Reading a nanobody interface with a Pseudomonas DUF1493 protein

The target, a DUF1493 domain-containing protein from an unclassified Pseudomonas, possibly one domain of it: MNLAPHFPDDRPMHLLMQLLHEELGLPERKTISLGTCVNFDLGCDGADARQLMEALEEQFDVDLNDFDSHRYFHPEGQDLSLKRRAKGRGEKLPMTIGMLYQLIKTQHWDTAELERL

The starting nanobody: QVQLVESGGGLVQAGGSLRLSCAASGSISNAFRLGWYRQAPGKQRELVAVIIGGSTINYADSVEGRSTISSDNAKNTVYLQLSSLKPEDTAVYYCNAKLQVAPGTSLLKDYWGQGTQVTVSS

Co-folded model of the target and the binder:
Amino acid sequence: MNLAPHFPDDRPMHLLMQLLHEELGLPERKTISLGTCVNFDLGCDGADARQLMEALEEQFDVDLNDFDSHRYFHPEGQDLSLKRRAKGRGEKLPMTIGMLYQLIKTQHWDTAELERL
Amino acid sequence: QVQLVESGGGLVQAGGSLRLSCAASGSISNAFRLGWYRQAPGKQRELVAVIIGGSTINYADSVEGRSTISSDNAKNTVYLQLSSLKPEDTAVYYCNAKLQVAPGTSLLKDYWGQGTQVTVSS
Repeated sequence: MNLAPHFPDDRPMHLLMQLLHEELGLPERKTISLGTCVNFDLGCDGADARQLMEALEEQFDVDLNDFDSHRYFHPEGQDLSLKRRAKGRGEKLPMTIGMLYQLIKTQHWDTAELERL
Repeated sequence: QVQLVESGGGLVQAGGSLRLSCAASGSISNAFRLGWYRQAPGKQRELVAVIIGGSTINYADSVEGRSTISSDNAKNTVYLQLSSLKPEDTAVYYCNAKLQVAPGTSLLKDYWGQGTQVTVSS
């Protein structure tokens, strides 16, 4: 796994990257940055997305009351390849590693703040 | 395993100040979260202040502007300075540290102290 220059090197980032590896598997030969999208670049969707968000909440005690999964992920049980082809990445917004890092540090999901990153 | 021991509580008059200390039996320099919580009689335990990743600090609204959380990693100690104390601040104050269970995993474990009583008289 290759990290972009100036990638954070603190405890929250180390734990987040470990969680992402455990839940999704991280590419060994691609560069990872704060702009890397868990949904668009790492293929997180459907059941994997639910599991990731549950793991974030459980492991880091983050408040997800403002989180709306439909902004970023398709529901479980849908054919993801057809949805992506038909609408590019569809009508879904990117969920970046930088957004998750900020979530962990502030301890709550704030849609407006996180989507401005 | 890490043990946490709070000290510095006691009886203080309204308007006064206290500094609470929490001594850890092991390193806290790599903690995900260091914090202070409190529980008044008949109420649920509530957040007072936390440090996330050694640098991001969050305070409960009820103590913002009247409290300061800090840590001294060389002494494995977490502090809470309380000022302008009110009778409503009367509670048992608990130290918390949330630490990685083992290298190579995202799993975290909470450690709690036994608590120190703060009583604010009017």

The site comprises the target's helical residues Arg11, Pro12, Leu15, Gln18, Leu19, Glu22, Glu58, Gln59, Phe60, Ile104, Lys105 and Thr106, plus loop residues Asp61 and Gln107. Numbering runs sequentially along each chain, without an antibody numbering scheme. All structures and binding changes here are computed rather than measured, and reflect how a structure prediction model rates each variant's interface. Each candidate makes substitutions in the baseline, the best nanobody so far, and is compared with it.

What does Phe32→Leu in CDR1 do to the starting nanobody?

Prediction: Affinity decreases sharply. The binder's Phe32 lies against target Pro12, Leu15, Phe60 and Ile104, and with leucine no reliable complex emerges. Leucine is also hydrophobic, so the loss suggests that this patch needs the size or flat shape of the ring.

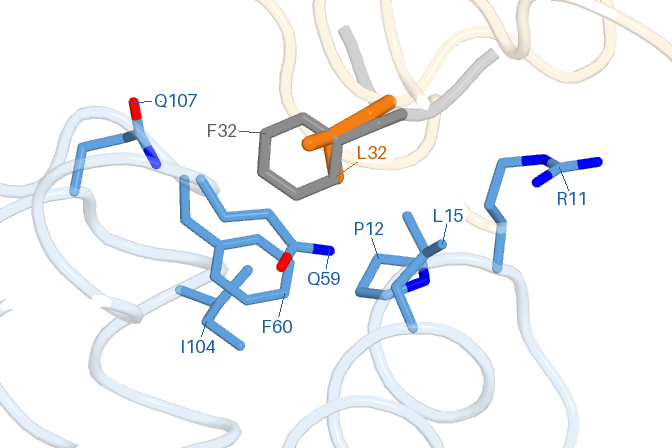
Phe32→Leu near target Pro12, Leu15, Phe60 and Ile104, with the old side chain gray, the new one orange and target residues blue. The close-ups each come from a single predicted structure, whose polar contacts are dashed; the text follows the consensus of the predictions, so the two can differ.

How do Gly104→Leu and Thr105→Ala in CDR3 affect binding?

Prediction: Affinity is essentially unchanged, and the baseline stays. The binder's position 104 loses its backbone hydrogen bond to target Gln18, but binder Gln100 gains a bond to that residue. The new Ala105 meets target Leu19 and bonds to Glu22 through its backbone. These gains may offset the loss.

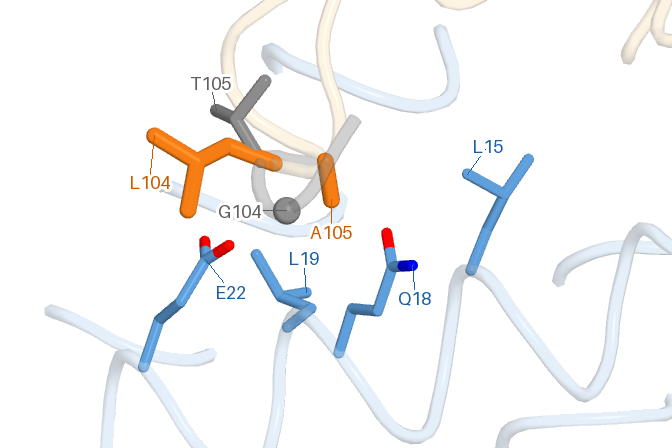
Gly104→Leu and Thr105→Ala near target Gln18, Leu19 and Glu22, with the old binder laid onto the new pose.

What follows from combining Phe32→Tyr, Gly53→Arg and Asp110→Glu, one in each CDR?

Prediction: Binding weakens greatly, and the binder cannot be placed with confidence. Tyrosine brings a hydroxyl to the hydrophobic patch, arginine adds bulk where glycine grazes target Pro12, and glutamate keeps a negative charge near target Asp61. Any of these could contribute.

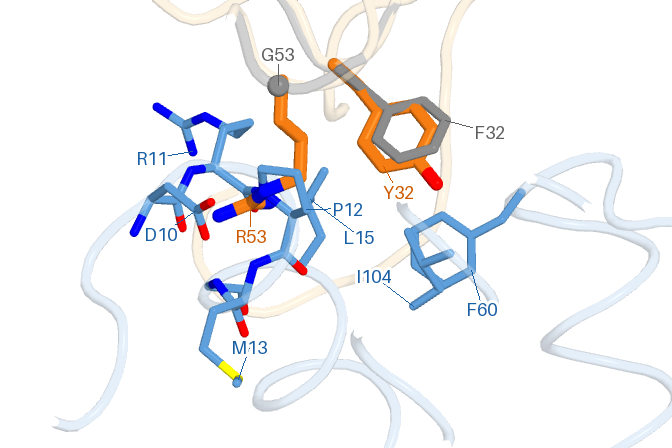
Phe32→Tyr and Gly53→Arg near target Pro12, Leu15 and Phe60, with the variant laid onto the earlier pose.

How does a candidate with Asn30→Gln, Gly104→Asn and Leu108→Gly fare?

Prediction: Affinity falls steeply, leaving no dependable pose. The binder's Asn30 and Gly104 make backbone hydrogen bonds to target Arg11 and Gln18 respectively, while its Leu108 covers target Leu15 and Phe60. Removing that hydrophobic side chain is a plausible cause, though it is not tested alone.

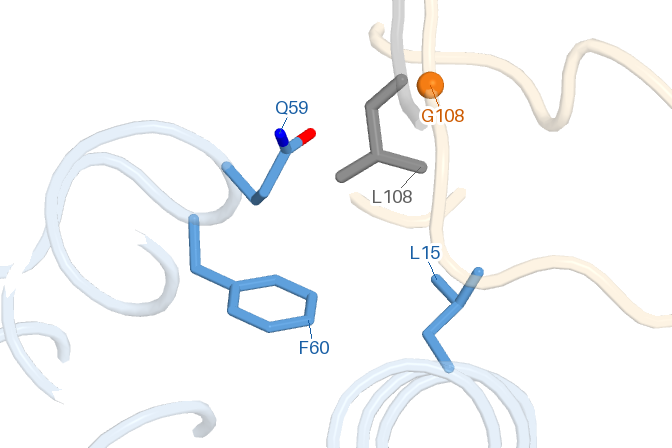
Leu108→Gly near target Leu15, Gln59 and Phe60, with the variant laid onto the earlier pose.

What is the effect of Asn30→Asp, Ser55→Ala and Asp110→Thr?

Prediction: Binding is much weaker. On paper, an acid beside target Arg11 and one fewer beside target Asp61 both look favorable, and binder Ser55 only brushes target Lys105. Yet no trustworthy complex forms, and the old contacts do not explain why.

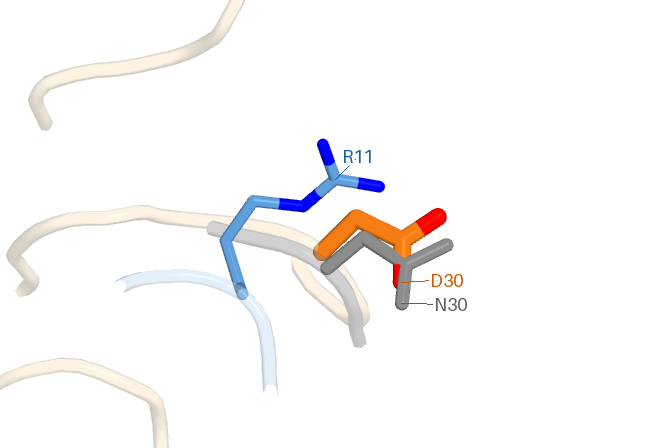
Asn30→Asp beside target Arg11.

What happens when Gly104→Leu is paired with Leu107→Asp in CDR3?

Prediction: Affinity decreases. The binder's new Asp107 hydrogen-bonds to target Gln59 and its Arg33 to target Gln107, while its position 104 again loses the backbone bond to target Gln18. Gly104→Leu is neutral alongside Thr105→Ala, so either the aspartate is costly or the alanine compensates in that earlier pair.

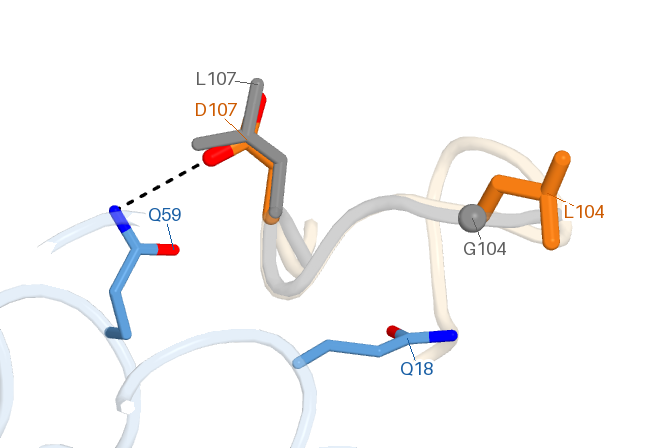
Gly104→Leu and Leu107→Asp near target Gln18 and Gln59.

Where do Thr56→Ser in CDR2 and Leu108→Tyr in CDR3 leave the design?

Prediction: Affinity drops a long way, and the pose becomes uncertain. Serine removes a methyl group from the binder residue resting on target Lys105. Tyrosine puts a larger, partly polar ring where leucine meets target Leu15 and Phe60. A poor fit there is possible, but the two effects cannot be separated.

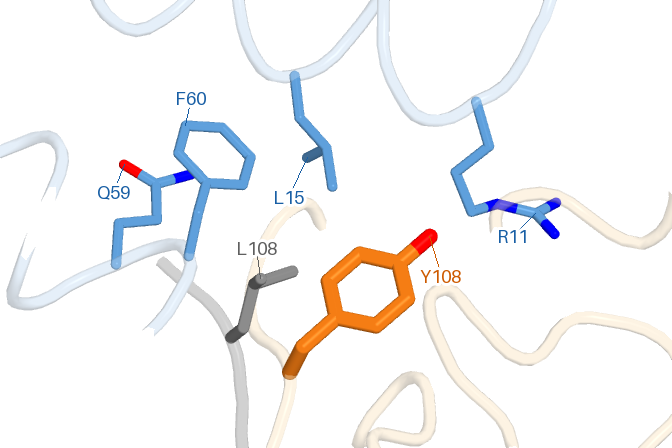
Leu108→Tyr near target Leu15, Gln59 and Phe60.

How does binding respond to Gly53→Ala in CDR2 with Thr105→Ser in CDR3?

Prediction: It weakens greatly, with no well-defined complex. The binder's Gly53 only skims target Pro12, and its Thr105 only skims target Leu15, Gln18 and Glu22, so lost contacts explain little. Position 53 may need glycine's small size or backbone freedom.

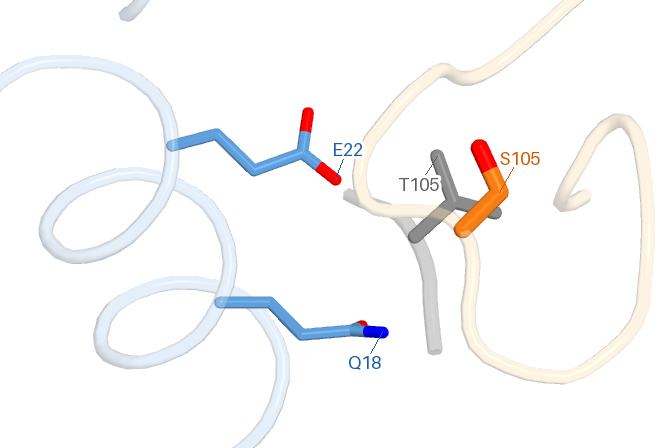
Thr105→Ser near target Gln18 and Glu22.

What do Ala31→Leu, Phe32→Arg and Lys98→Ala do together?

Prediction: They weaken binding severely, and the model finds no convincing arrangement. A charge replaces the binder's ring on the hydrophobic patch, its Lys98 salt bridge to target Asp61 is removed, and position 31 grows beside target Arg11. The first two are the likelier causes.

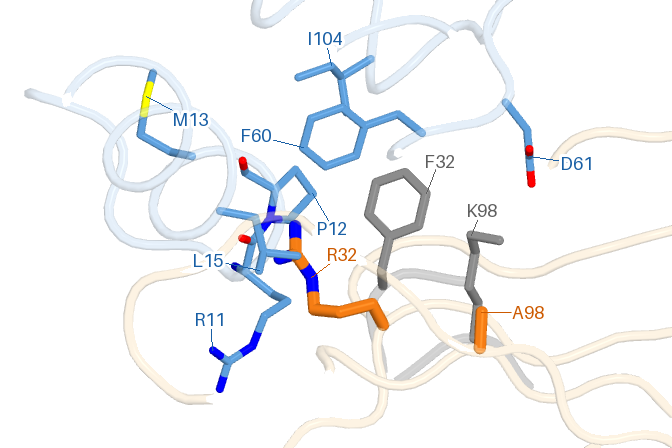
Phe32→Arg and Lys98→Ala near target Leu15, Phe60 and Asp61, with the variant laid onto the earlier pose.

What comes of Thr56→Glu in CDR2 with Ala102→Asn in CDR3?

Prediction: Affinity increases, and this candidate becomes the baseline. The binder's Glu56 lies along target Lys105 as threonine did, now with a complementary charge, though without a salt bridge. Its Asn102 makes no lasting contact, but nearby Gln100 and the backbone of Pro103 gain hydrogen bonds to target Gln18. Charge matching or a resettled CDR3 could account for the gain.

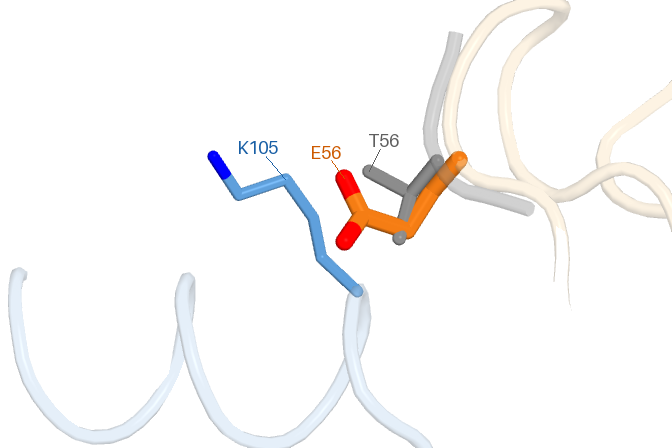
Thr56→Glu beside target Lys105.

What does Arg33→Lys in CDR1 do on this background?

Prediction: Binding strengthens, and the substitution is carried forward. The binder's Lys33 keeps the salt bridge to target Asp61. Its Lys98 now also rests against Asp61, and its Glu56 forms a salt bridge with target Lys105. The slimmer lysine may let the surrounding residues seat more closely while supplying the same charge.

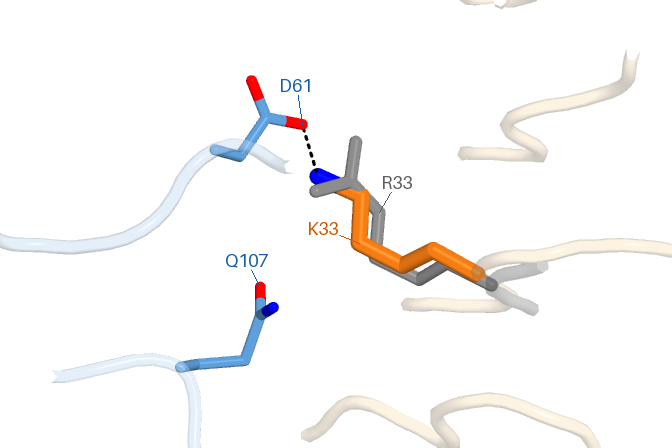
Arg33→Lys near target Asp61 and Gln107.

How do Thr105→Arg and Leu107→Ile in CDR3 compare with the baseline?

Prediction: Affinity stays about level, so neither is adopted here. The binder's Arg105 exchanges threonine's hydrogen bond to target Glu22 for a salt bridge, and its Ile107 touches target Gln59 as lightly as leucine does. An exposed salt bridge may gain little, since water solvates both charges well.

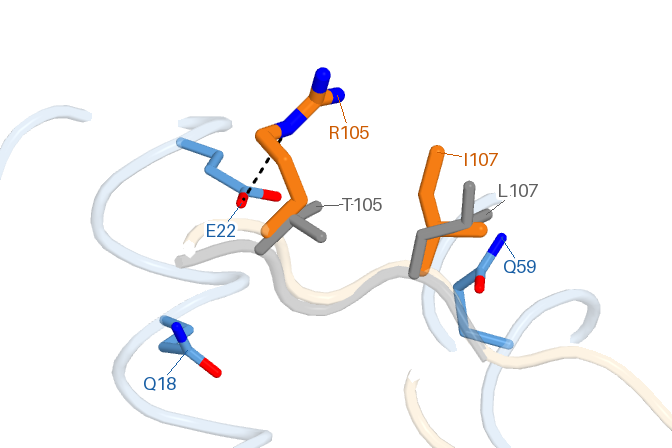
Thr105→Arg and Leu107→Ile near target Gln18, Glu22 and Gln59.

What results from Lys98→Thr, Pro103→Ser and Leu108→Gln, all in CDR3?

Prediction: Affinity decreases heavily, and no pose is credible. The binder gives up a positive charge at target Asp61, a rigid proline whose backbone bonds to target Gln18, and a hydrophobic contact with target Leu15 and Phe60. Each loss could matter.

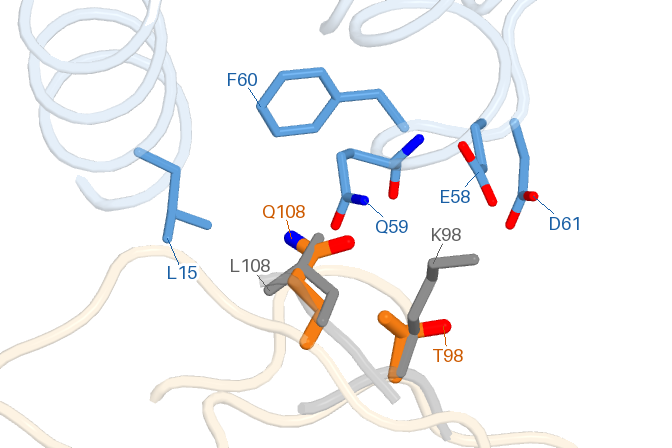
Leu108→Gln and Lys98→Thr near target Leu15, Phe60 and Asp61, with the variant laid onto the earlier pose.

What does Ser106→Gly in CDR3 do by itself?

Prediction: It weakens binding. The binder's Ser106 fits against target Gln18 and Leu19 and bonds to Glu22 through both backbone and side chain, whereas glycine makes only glancing contact. Binder Gln100 loses its hold on target Arg11 and Leu15, and the salt bridge from binder Glu56 disappears. New backbone bonds to Arg11 do not compensate, suggesting that a side chain at 106 helps position the binder.

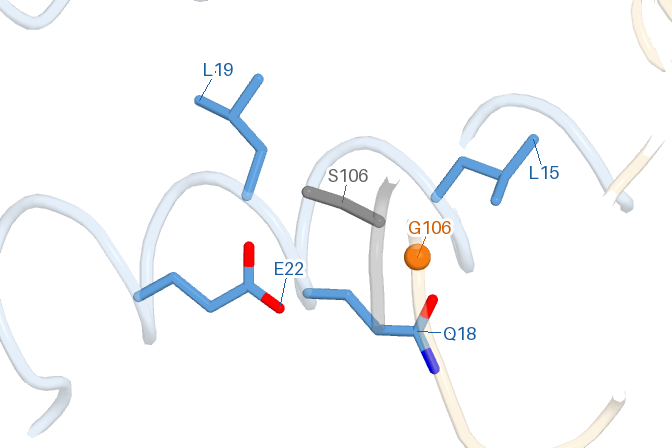
Ser106→Gly near target Leu15, Gln18, Leu19 and Glu22.

What if Ser106→Val accompanies Thr105→Arg and Leu107→Ile?

Prediction: Affinity increases, and all three enter the baseline. The other two are neutral as a pair, so valine makes the difference in this setting. The binder's Val106 nestles among target Gln18, Leu19, Glu22 and Gln59 and keeps the backbone bond to Glu22, while its Gly104 bonds to Gln18. Binder Arg105 makes no salt bridge here. Filling the space at 106 appears to be worth more than serine's hydroxyl.

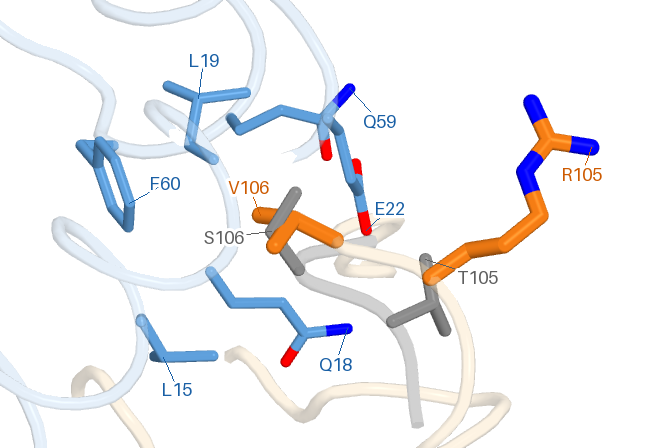
Ser106→Val and Thr105→Arg near target Gln18, Leu19, Glu22 and Gln59.

How does the design respond to Phe32→Tyr with Leu108→Phe?

Prediction: Binding weakens greatly. The binder's Tyr32 keeps its hydrophobic contacts and adds hydrogen bonds to target Gln107 and the backbone of Phe60. However, its Phe108 lacks leucine's contact with Phe60, and its Lys98 and Val106 lose interactions with target Gln59. The larger side chains may disturb the fit by more than the new bonds repay.

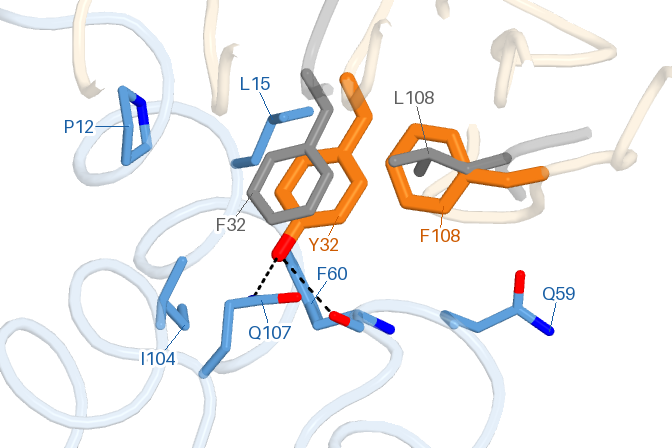
Phe32→Tyr and Leu108→Phe near target Leu15, Gln59, Phe60 and Gln107.

What is the outcome of Gln100→Leu, Arg105→Tyr and Val106→Ala in CDR3?

Prediction: Affinity decreases by a large margin. The binder's Leu100 cannot make glutamine's hydrogen bonds to target Arg11 and Gln18, and its Tyr105 and Ala106 reach the target only faintly. Backbone bonds to target Gln18, Glu22 and Gln59 also vanish. CDR3 seems to loosen as a whole, with no single cause isolated.

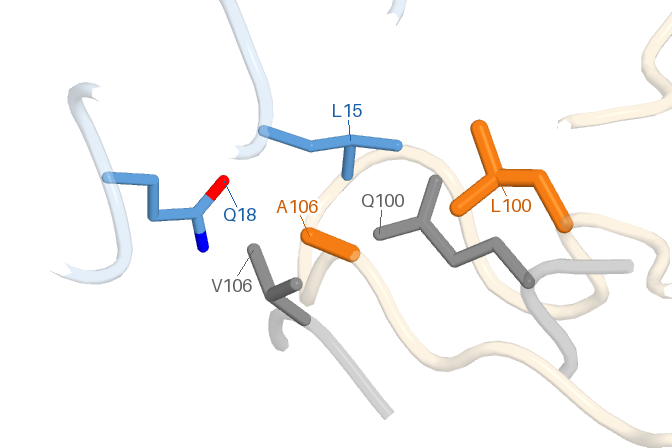
Val106→Ala and Gln100→Leu near target Leu15 and Gln18, with the old binder laid onto the new pose.

How do Asn58→Tyr in CDR2 and Leu108→Asn in CDR3 affect the complex?

Prediction: Binding is far weaker, and the binder's placement is unresolved. Its Asn58 hydrogen-bonds to the backbone of target Lys105, which a bulky tyrosine may be unable to do. Asparagine at 108 also offers a polar amide to the hydrophobic target Leu15 and Phe60. Either could be responsible.

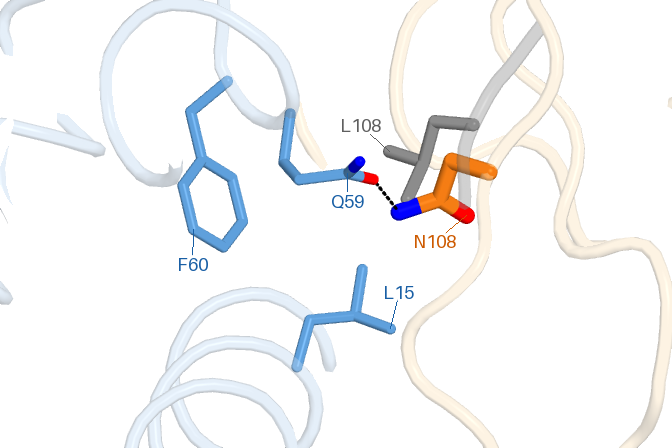
Leu108→Asn near target Leu15, Gln59 and Phe60.

What do Ile52→Thr in CDR2 and Asp110→His in CDR3 bring?

Prediction: Affinity falls substantially. The binder's His110 replaces a like-charge encounter with target Asp61 by a hydrogen bond and close contact. But the smaller Thr52 loses isoleucine's snug fit against target Gln107, and binder Gly104 loses its bond to target Gln18. Either these losses dominate or Asp110 has a role that its target contacts do not reveal.

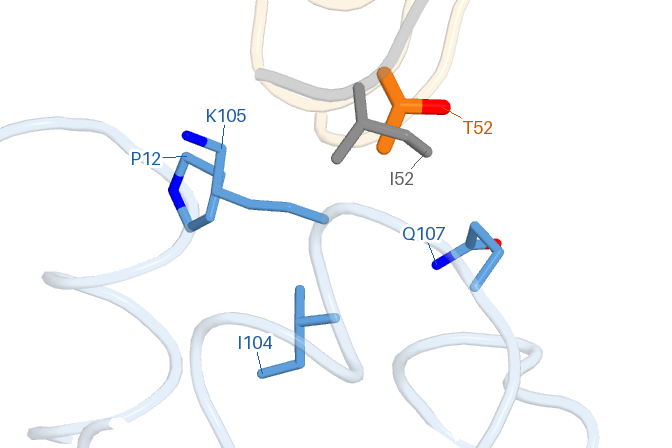
Ile52→Thr near target Ile104, Lys105 and Gln107.

The best design overall carries Arg33→Lys, Thr56→Glu, Ala102→Asn, Thr105→Arg, Ser106→Val and Leu107→Ile. It has a confidently modelled interface and is predicted to bind far more strongly than the start.

Its sequence: QVQLVESGGGLVQAGGSLRLSCAASGSISNAFKLGWYRQAPGKQRELVAVIIGGSEINYADSVEGRSTISSDNAKNTVYLQLSSLKPEDTAVYYCNAKLQVNPGRVILKDYWGQGTQVTVSS

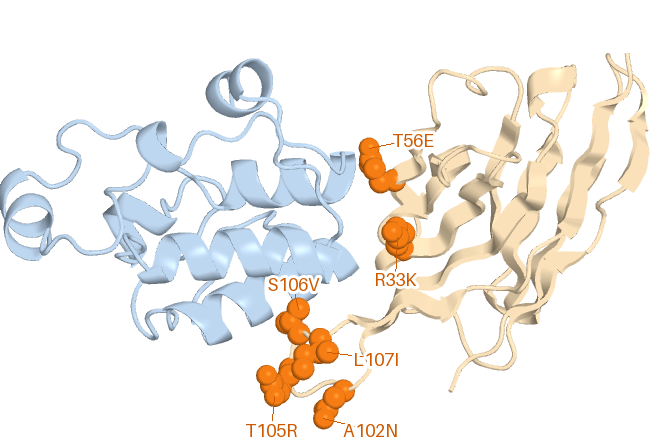
The whole final complex, with the target pale blue, the binder pale orange and side chains that differ from the start as orange spheres.

For this target, the predictions favor a hydrophobic core of binder Phe32 and Leu108 over target Leu15 and Phe60, with Phe32 also reaching target Ile104. Every candidate altering either has much lower predicted affinity, although only Phe32→Leu is tested alone. At binder position 106, near target Gln18, Leu19 and Glu22, they favor a compact hydrophobic side chain: valine over serine, and serine over glycine.

Around that core, they favor lysines at binder positions 33 and 98 facing target Asp61, and a polar Gln100 bonding to target Arg11 and Gln18, supported by CDR3 backbone bonds. On evidence from combined substitutions, they also favor Glu56 and Asn58 beside target Lys105, Ile52 against target Gln107, and glycine at 53. Binder positions 104, 105 and 107 accept some variation. The predictions argue against shrinking the hydrophobic anchors, making them polar, or giving up close fit for extra hydrogen bonds.